Q: What are the two sequences?

A: The target is a bacterial dUTP diphosphatase. Which binder goes with it?

Q: A minibinder of 84 residues, starting from: EKVTAELEFLSESRNPEGNLVRRFRVTIFSEGRPPVVREIDVVFREGKPLAVLARGFSRKALMAVHRAVRKMYGRPVRIRPLDQ

The target's sequence is: MPIKLKKTNPDAVIPQFKTKGSAGADLYASEECYVRSGTTELVKTGISLAIPEGYCGLVQGRSGLSLKGNYHVKTGTIDSDYRGEIGVIVSNSDRFEDLIIAKGDRIAQILFIAVSQVDFIECHSLDDTERGSGGFGSTGINDGMP

Predicted complex (target, then binder):
Amino acid sequence: MPIKLKKTNPDAVIPQFKTKGSAGADLYASEECYVRSGTTELVKTGISLAIPEGYCGLVQGRSGLSLKGNYHVKTGTIDSDYRGEIGVIVSNSDRFEDLIIAKGDRIAQILFIAVSQVDFIECHSLDDTERGSGGFGSTGINDGMP
Amino acid sequence: EKVTAELEFLSESRNPEGNLVRRFRVTIFSEGRPPVVREIDVVFREGKPLAVLARGFSRKALMAVHRAVRKMYGRPVRIRPLDQ
């Protein structure tokens, strides 16, 4: 499935699937970013995508980030009609140490997921299934506290 | 404005926790300004650089120091500012 990509920064790196079995493509920082202790920053990737209708991009963290520690990538959804630069939200929860993300660092991944919109129909009740609401099975576990 | 840093090894020691600490003289170059000379410590654990201890550096200077240390040791390090 081809996706049109525009570099918004000449230093941007095109996302790459590490292997043929990879679920996500690596996203790279297009510029150096300083993430102070206890803060959250938007890290620029220098790219924009034309994701096809019926799909979204899911930005999330990846295992084995080059800098390990008390920082996290916040999950983000990229809609098919979004044409702005893709940014990665990085939070540094370390109490003492600042994080510097270098230009070209792998900072996240993006997955391309088929999605559907549905029409919600409000009903008074839902039809039962053989699984049910899990009522009898579930109530045997934890007294059913709310 | 581009800020760069050059490192000169001064000494090494061990801190009270037993970690290797290497002290460097840092020369900071900024366009249109005289070079500024400071010191940093790089703390190691199990032979790998862990963190840079720094006092009296601007954000841009810390980014330049990080680039220099990363180039020297081939891996990223965290920054621990010792001042506000």
């Amino acid at each position: 499935m081809p996706i049109k990509l525009k570099k918004t920064n000449p230093d941007a790196v095109i996302p790459q699937f590490k292997t043929k079995g990879s679920a996500g493509a690596d996203l790279y920082a297009s510029e150096e970013c300083y993430v102070r202790s206890g803060t959250t920053e938007l890290v620029k990737t220098g790219i924009s995508l034309a994701i096809p209708e019926g799909y979204c991009g899911l930005v999330q963290g990846r295992s084995g980030l080059s800098l390990k520690g008390n920082y996290h990538v916040k999950t983000g959804t990229i809609d098919s009609d979004y044409r702005g630069e893709i940014g990665v939200i990085v939070s540094n929860s370390d109490r003492f140490e600042d994080l510097i993300i270098a230009k070209g660092d792998r900072i996240a991944q993006i997955l391309f997921i088929a999605v559907s919109q549905v029409d919600f129909i409000e009903c008074h009740s839902l039809d039962d299934t053989e699984r049910g609401s899990g009522g009898f099975g579930s109530t045997g576990i934890n007294d059913g506290m709310p | 404005e581009k800020v760069t840093a050059e490192l000169e090894f001064l000494s090494e020691s061990r801190n009270p926790e037993g970690n290797l600490v290497r002290r460097f003289r840092v020369t900071i170059f900024s366009e249109g300004r005289p070079p500024v000379v400071r010191e940093i410590d790089v703390v190691f654990r199990e032979g790998k650089p862990l963190a840079v201890l720094a006092r009296g550096f601007s954000r841009k200077a810390l980014m330049a120091v990080h680039r220099a240390v990363r180039k020297m040791y081939g891996r990223p390090v965290r920054i621990r500012p010792l001042d506000q």

Where do they meet?

A: The structures are modeled, so every effect on binding is a prediction, not a measurement. On the binder's first helix, Arg59, Leu62, Met63 and His66 cover a patch around target Tyr34 and Ile100, while Arg67 and Arg70 form salt bridges with target Glu32 and Asp105. The binder's fifth strand, Arg78 to Pro81, runs beside target residues Glu97 to Ile100.

Q: Each trial changes the binder and is compared with the parent sequence, the best so far. What about isoleucine in place of Leu62 and tyrosine in place of Ile79?

A: A large predicted loss, with no reliable pose. In the parent sequence, Leu62 rests on target Tyr34, while Ile79 meets target Ile100 and makes a backbone hydrogen bond with target Asp98. Either change could upset that fit.

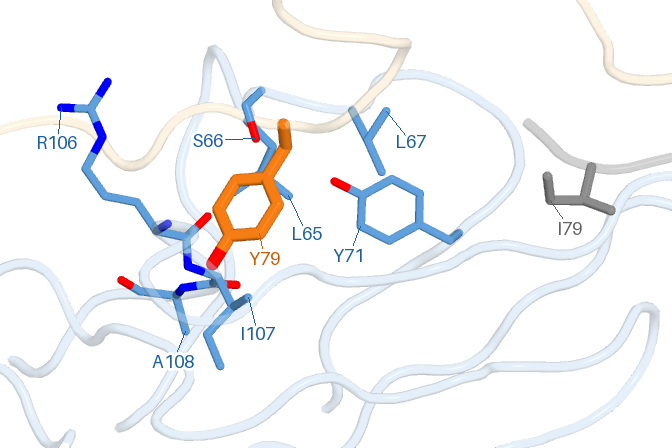
Tyrosine (orange) in place of Ile79 (gray), overlaid on the parent pose, with target residues including Leu67 and Tyr71 in blue. In every panel, a dashed line is a polar contact in that particular model; the text follows the consensus of the predictions, so the two can differ.

Q: Threonine in place of Arg78?

A: Predicted binding is about level, and the parent sequence stays. Arginine hydrogen-bonds to target Asn92 and the backbone of target Glu97 and Asp98. Threonine instead touches target Lys68 and hydrogen-bonds to Glu97, which may compensate.

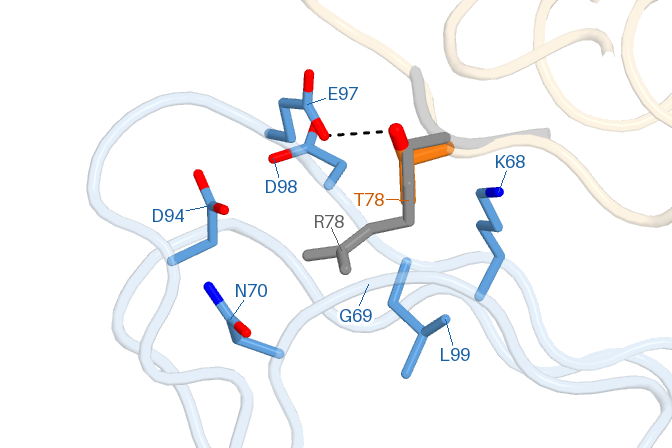
Threonine in place of Arg78, with target Lys68, Glu97 and Leu99.

Q: Aspartate in place of Gly32, with leucine in place of Arg59?

A: This pair brings a predicted loss. Leucine still lies against target Tyr34, and binder loop position 32 has no lasting contact either way. Binder Arg78 gains a salt bridge to target Glu97, but binder Met63 leaves target Ile100. Neither change can be singled out.

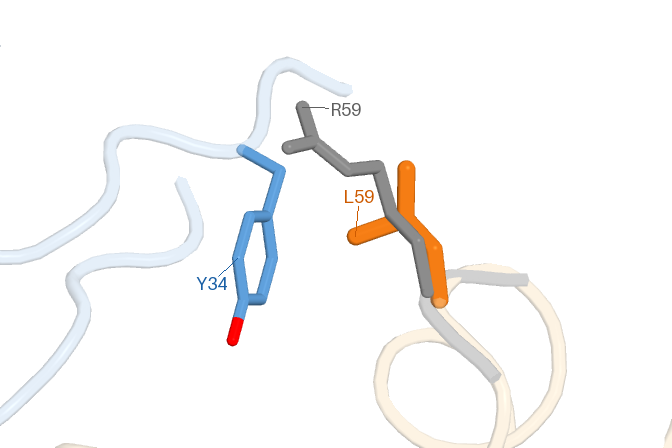
Leucine in place of Arg59, with target Tyr34.

Q: Tyrosine in place of Arg70?

A: The predicted loss is large, and the binder's placement becomes uncertain. A neutral ring cannot reproduce the salt bridge to target Asp105, suggesting that this charge pair matters.

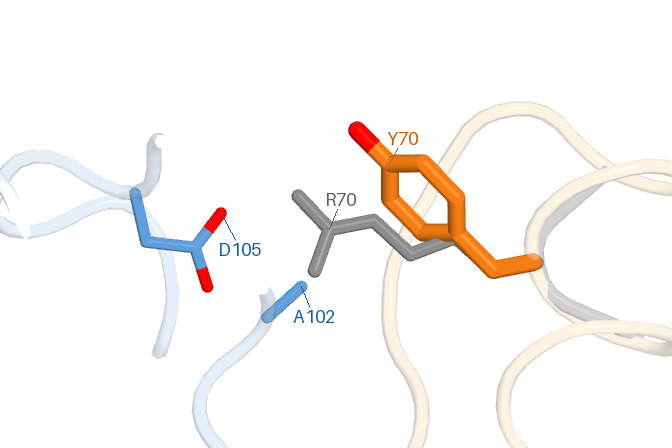
Tyrosine in place of Arg70, overlaid on the parent pose, with target Ala102 and Asp105.

Q: Leucine in place of Ile79?

A: A large predicted loss, without a dependable pose. Both are hydrophobic, but isoleucine branches nearer the backbone and favors strands. That shape may suit both the packing on target Ile100 and the pairing with target Asp98.

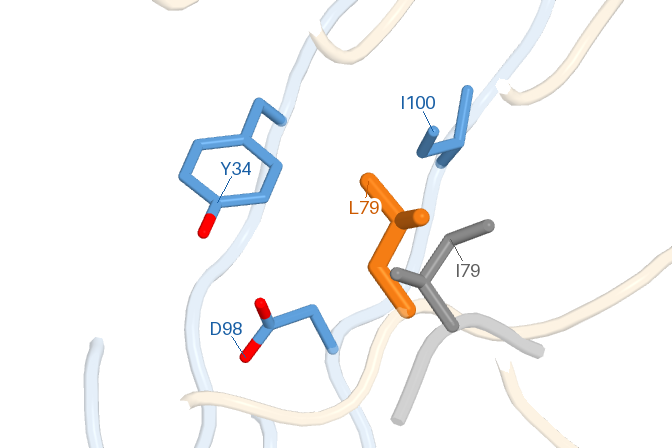
Leucine in place of Ile79, with target Tyr34, Asp98 and Ile100.

Q: Methionine in place of Val77 and tyrosine in place of Arg78?

A: Together they give a large predicted loss and no trustworthy pose. Val77, in a loop, has no regular target partner. Tyrosine may forfeit arginine's hydrogen bonds without threonine's compensation, though methionine could also be responsible.

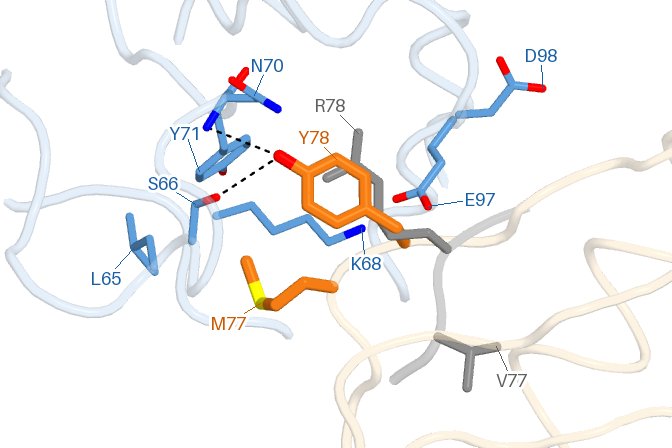
Methionine in place of Val77 and tyrosine in place of Arg78, with target Lys68, Glu97 and Asp98.

Q: Phenylalanine in place of His66?

A: Predicted binding suffers a large loss, and the pose is unresolved. Histidine sits against target Ile100, which might seem to welcome phenylalanine. Its smaller size or polarity may matter, but the contact alone doesn't explain this.

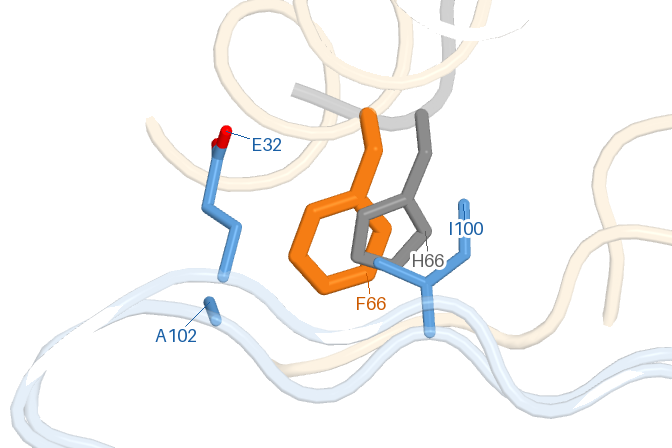
Phenylalanine in place of His66, with target Glu32, Ile100 and Ala102.

Q: Phenylalanine in place of Arg59 and asparagine in place of Ile79?

A: A large predicted loss, again with uncertain placement. Polar asparagine is probably a poor partner for target Ile100, although the change beside target Tyr34 may contribute.

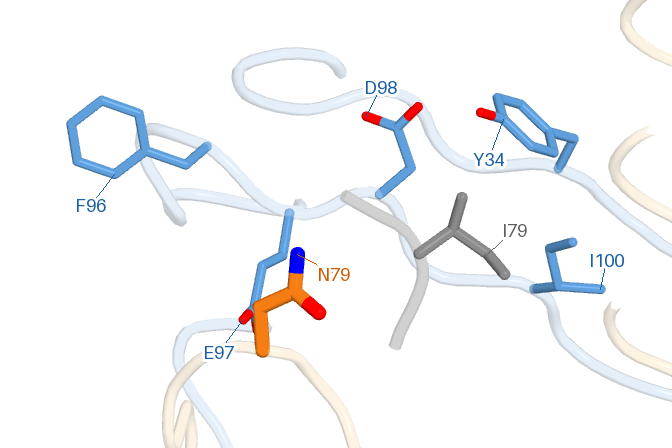
Asparagine in place of Ile79, overlaid on the parent pose, with target Tyr34, Asp98 and Ile100.

Q: Lysine in place of Arg59 and alanine in place of Ile79?

A: The result is a large predicted loss and no reliable pose. Lysine keeps the charge, while alanine removes most of the side chain that meets target Ile100. Lost packing is plausible, but this trial doesn't isolate it.

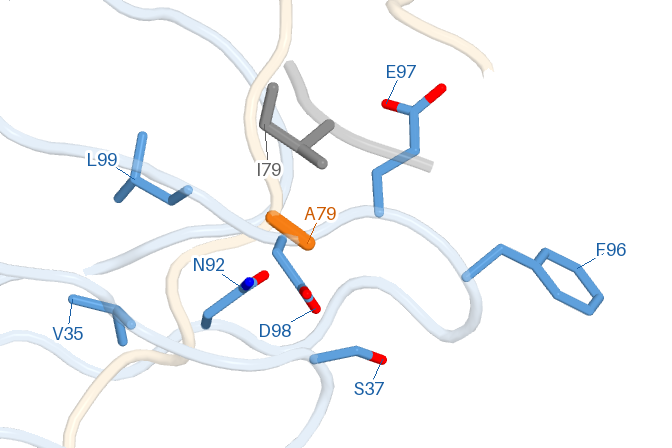
Alanine in place of Ile79, overlaid on the parent pose, with target Glu97, Asp98 and Leu99.

Q: Tyrosine in place of Ile79 and isoleucine in place of Pro81?

A: Another large predicted loss, with the pose in doubt. Both original residues engage target Asp98, so adding bulk and removing proline's rigidity may disturb the strand pairing.

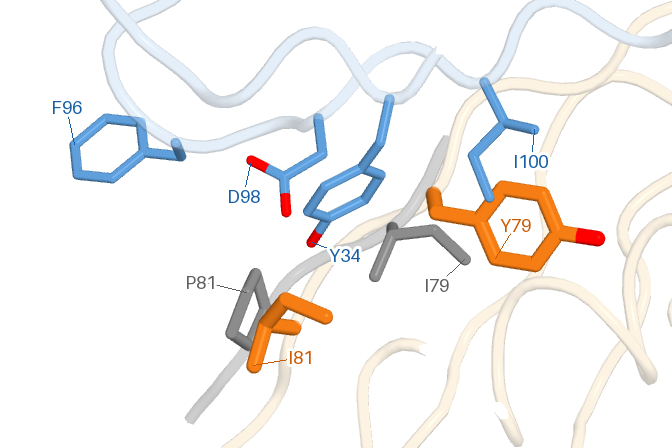
Tyrosine in place of Ile79 and isoleucine in place of Pro81, with target Asp98 and Ile100.

Q: Glutamine in place of Arg59 and valine in place of Pro81?

A: A loss is predicted. Glutamine keeps the contact with target Tyr34, and binder Met63 adds target Cys33. Valine, however, only grazes target Asp98, where proline sits closely, which may account for the decline.

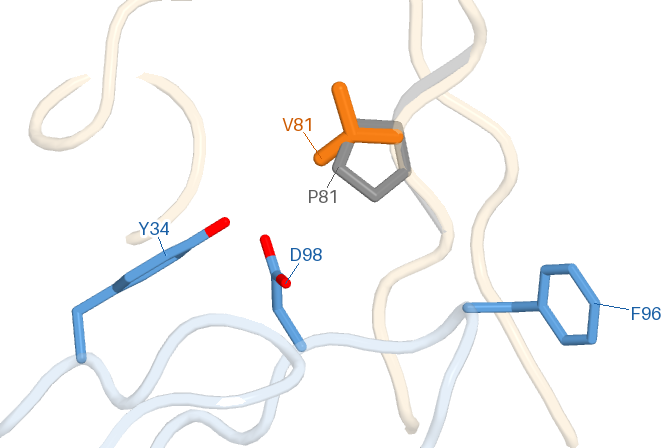
Valine in place of Pro81, with target Tyr34, Phe96 and Asp98.

Q: Valine in place of Ala51 and glycine in place of Ala61?

A: A predicted gain, and both enter the parent sequence. On the fourth strand, valine rests against target Glu97, which alanine scarcely reaches, and binder Arg80 picks up target Phe96. Helix position 61 has no lasting target contact. Fuller packing is the likelier cause, though the changes aren't separated.

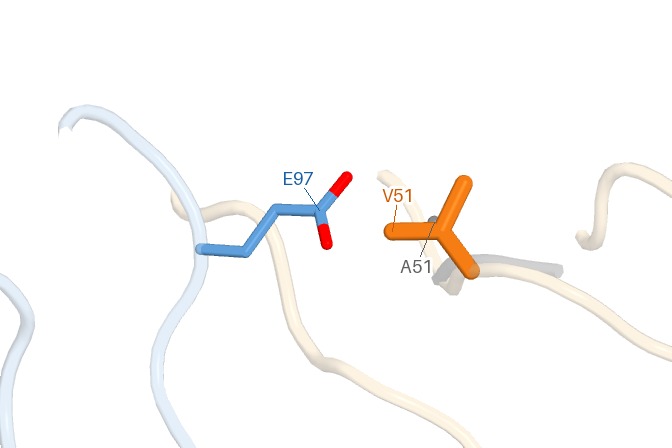
Valine in place of Ala51, with target Glu97.

Q: Asparagine in place of Met63?

A: That gives a large predicted loss and no dependable pose. Methionine spans target Glu32, Tyr34 and Ile100, and a short, polar side chain probably cannot cover this largely hydrophobic patch.

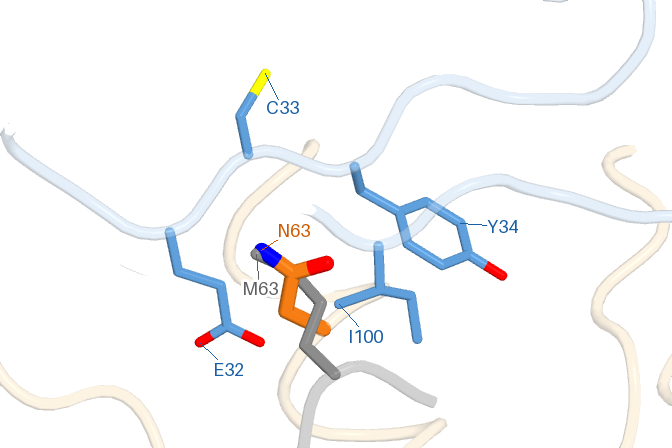
Asparagine in place of Met63, with target Glu32, Cys33, Tyr34 and Ile100.

Q: Arginine in place of Gln84?

A: It yields a predicted gain and is kept. Glutamine, at the binder's tail, only brushes target Arg36 and Asp98. Arginine forms a salt bridge with Asp98 and lies against Arg36, apparently outweighing the repulsion between positive charges.

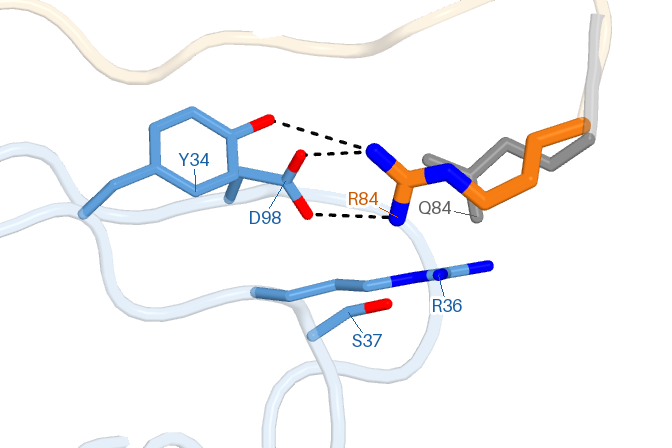
Arginine in place of Gln84, with target Arg36 and Asp98.

Q: Tryptophan in place of Ile79 and methionine in place of Pro81?

A: The pair shows a large predicted loss. Tryptophan retains the backbone bond to target Asp98 and the contact with target Ile100, but methionine only skims Asp98. Despite new helix contacts, binder Val51 and Arg80 stop packing against target Glu97, suggesting that the bulk shifts the interface.

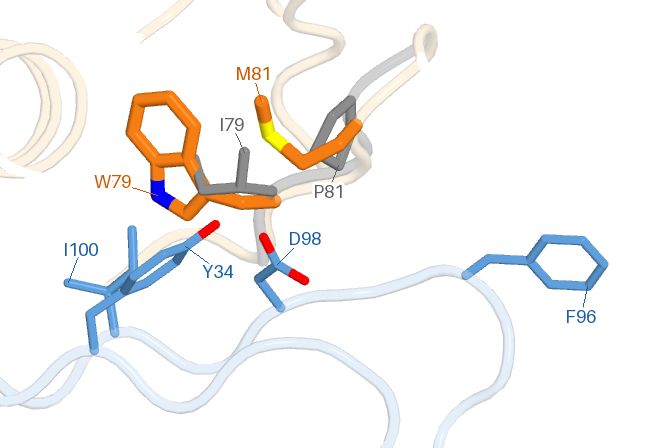
Tryptophan in place of Ile79 and methionine in place of Pro81, with target Phe96, Asp98 and Ile100.

Q: Leucine in place of Val69 and glutamine in place of Arg84?

A: A predicted loss. The salt bridge to target Asp98 disappears, as does binder Arg80's contact with target Phe96. Helix position 69 has no steady target partner, so this fits arginine's earlier benefit, without clearing leucine.

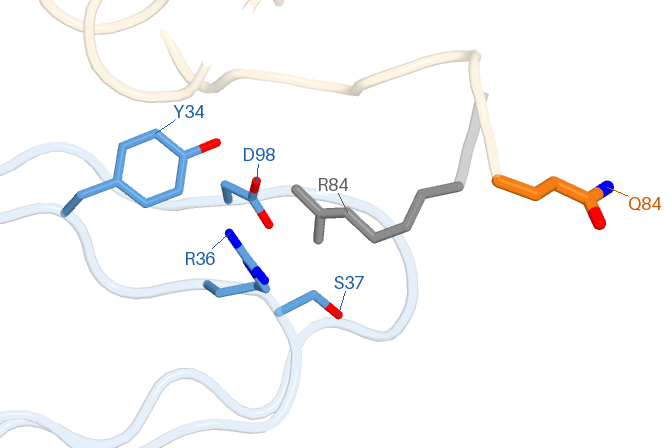
Glutamine in place of Arg84, with target Arg36 and Asp98.

Q: Alanine in place of Leu50 and phenylalanine in place of Met63?

A: A gain is predicted, and both carry forward. Phenylalanine keeps methionine's partners and adds target Cys33, perhaps filling the patch better. Binder position 50 has no lasting target contact, yet binder Arg45 takes over from Arg80 in the salt bridge to target Glu97, so either change may help.

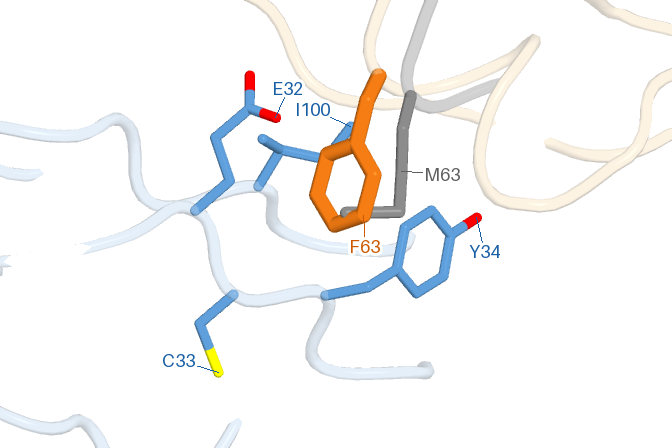
Phenylalanine in place of Met63, with target Glu32, Cys33, Tyr34 and Ile100.

Q: Aspartate in place of Leu62 and methionine in place of Phe63?

A: Here the predicted loss is large. Methionine gives up target Cys33. Aspartate hydrogen-bonds to target Tyr34 but brings negative charge near target Asp98, so repulsion probably compounds the reduced packing.

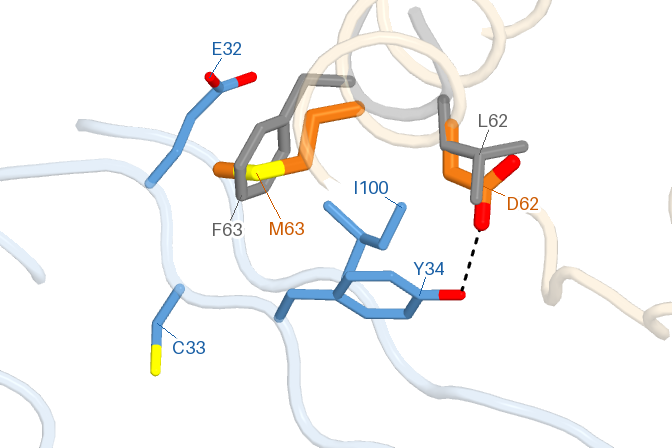
Aspartate in place of Leu62 and methionine in place of Phe63, with target Cys33, Tyr34 and Ile100.

Q: Which design comes out best?

A: The one carrying Ala50, Val51, Gly61, Phe63 and Arg84, a large predicted gain over the start, with a confidently modeled interface: EKVTAELEFLSESRNPEGNLVRRFRVTIFSEGRPPVVREIDVVFREGKPAVVLARGFSRKGLFAVHRAVRKMYGRPVRIRPLDR

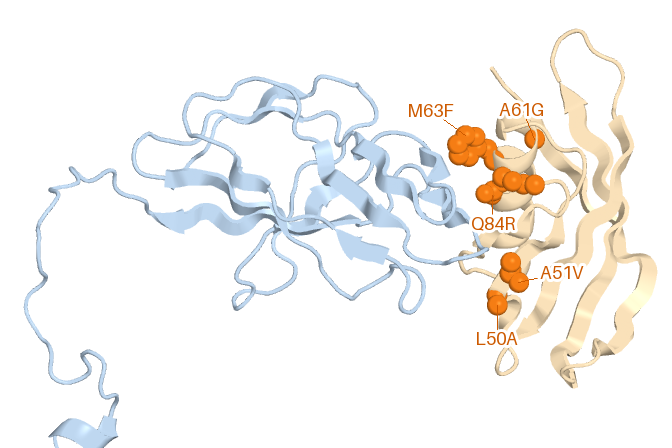
The final complex, with the target pale blue, the binder pale orange and side chains that differ from the start as orange spheres.

Q: What does this target want from a binder?

A: The predictions favor a helix covering target Tyr34 and Ile100, with leucine at 62, a large hydrophobic residue such as phenylalanine at 63, and histidine at 66. Beside it, they favor a strand paired with target Asp98, keeping Ile79 and probably Pro81, with Val51 nearby against target Glu97. Around these, binder arginines 45, 67, 70 and 84 meet target Glu97, Glu32, Asp105 and Asp98, respectively. Binder position 78 accepts arginine or threonine.

They disfavor a short polar residue at 63, phenylalanine at 66, tyrosine at 70 and probably negative charge at 62. Every trial replacing Ile79 gives a large predicted loss, even with leucine alone.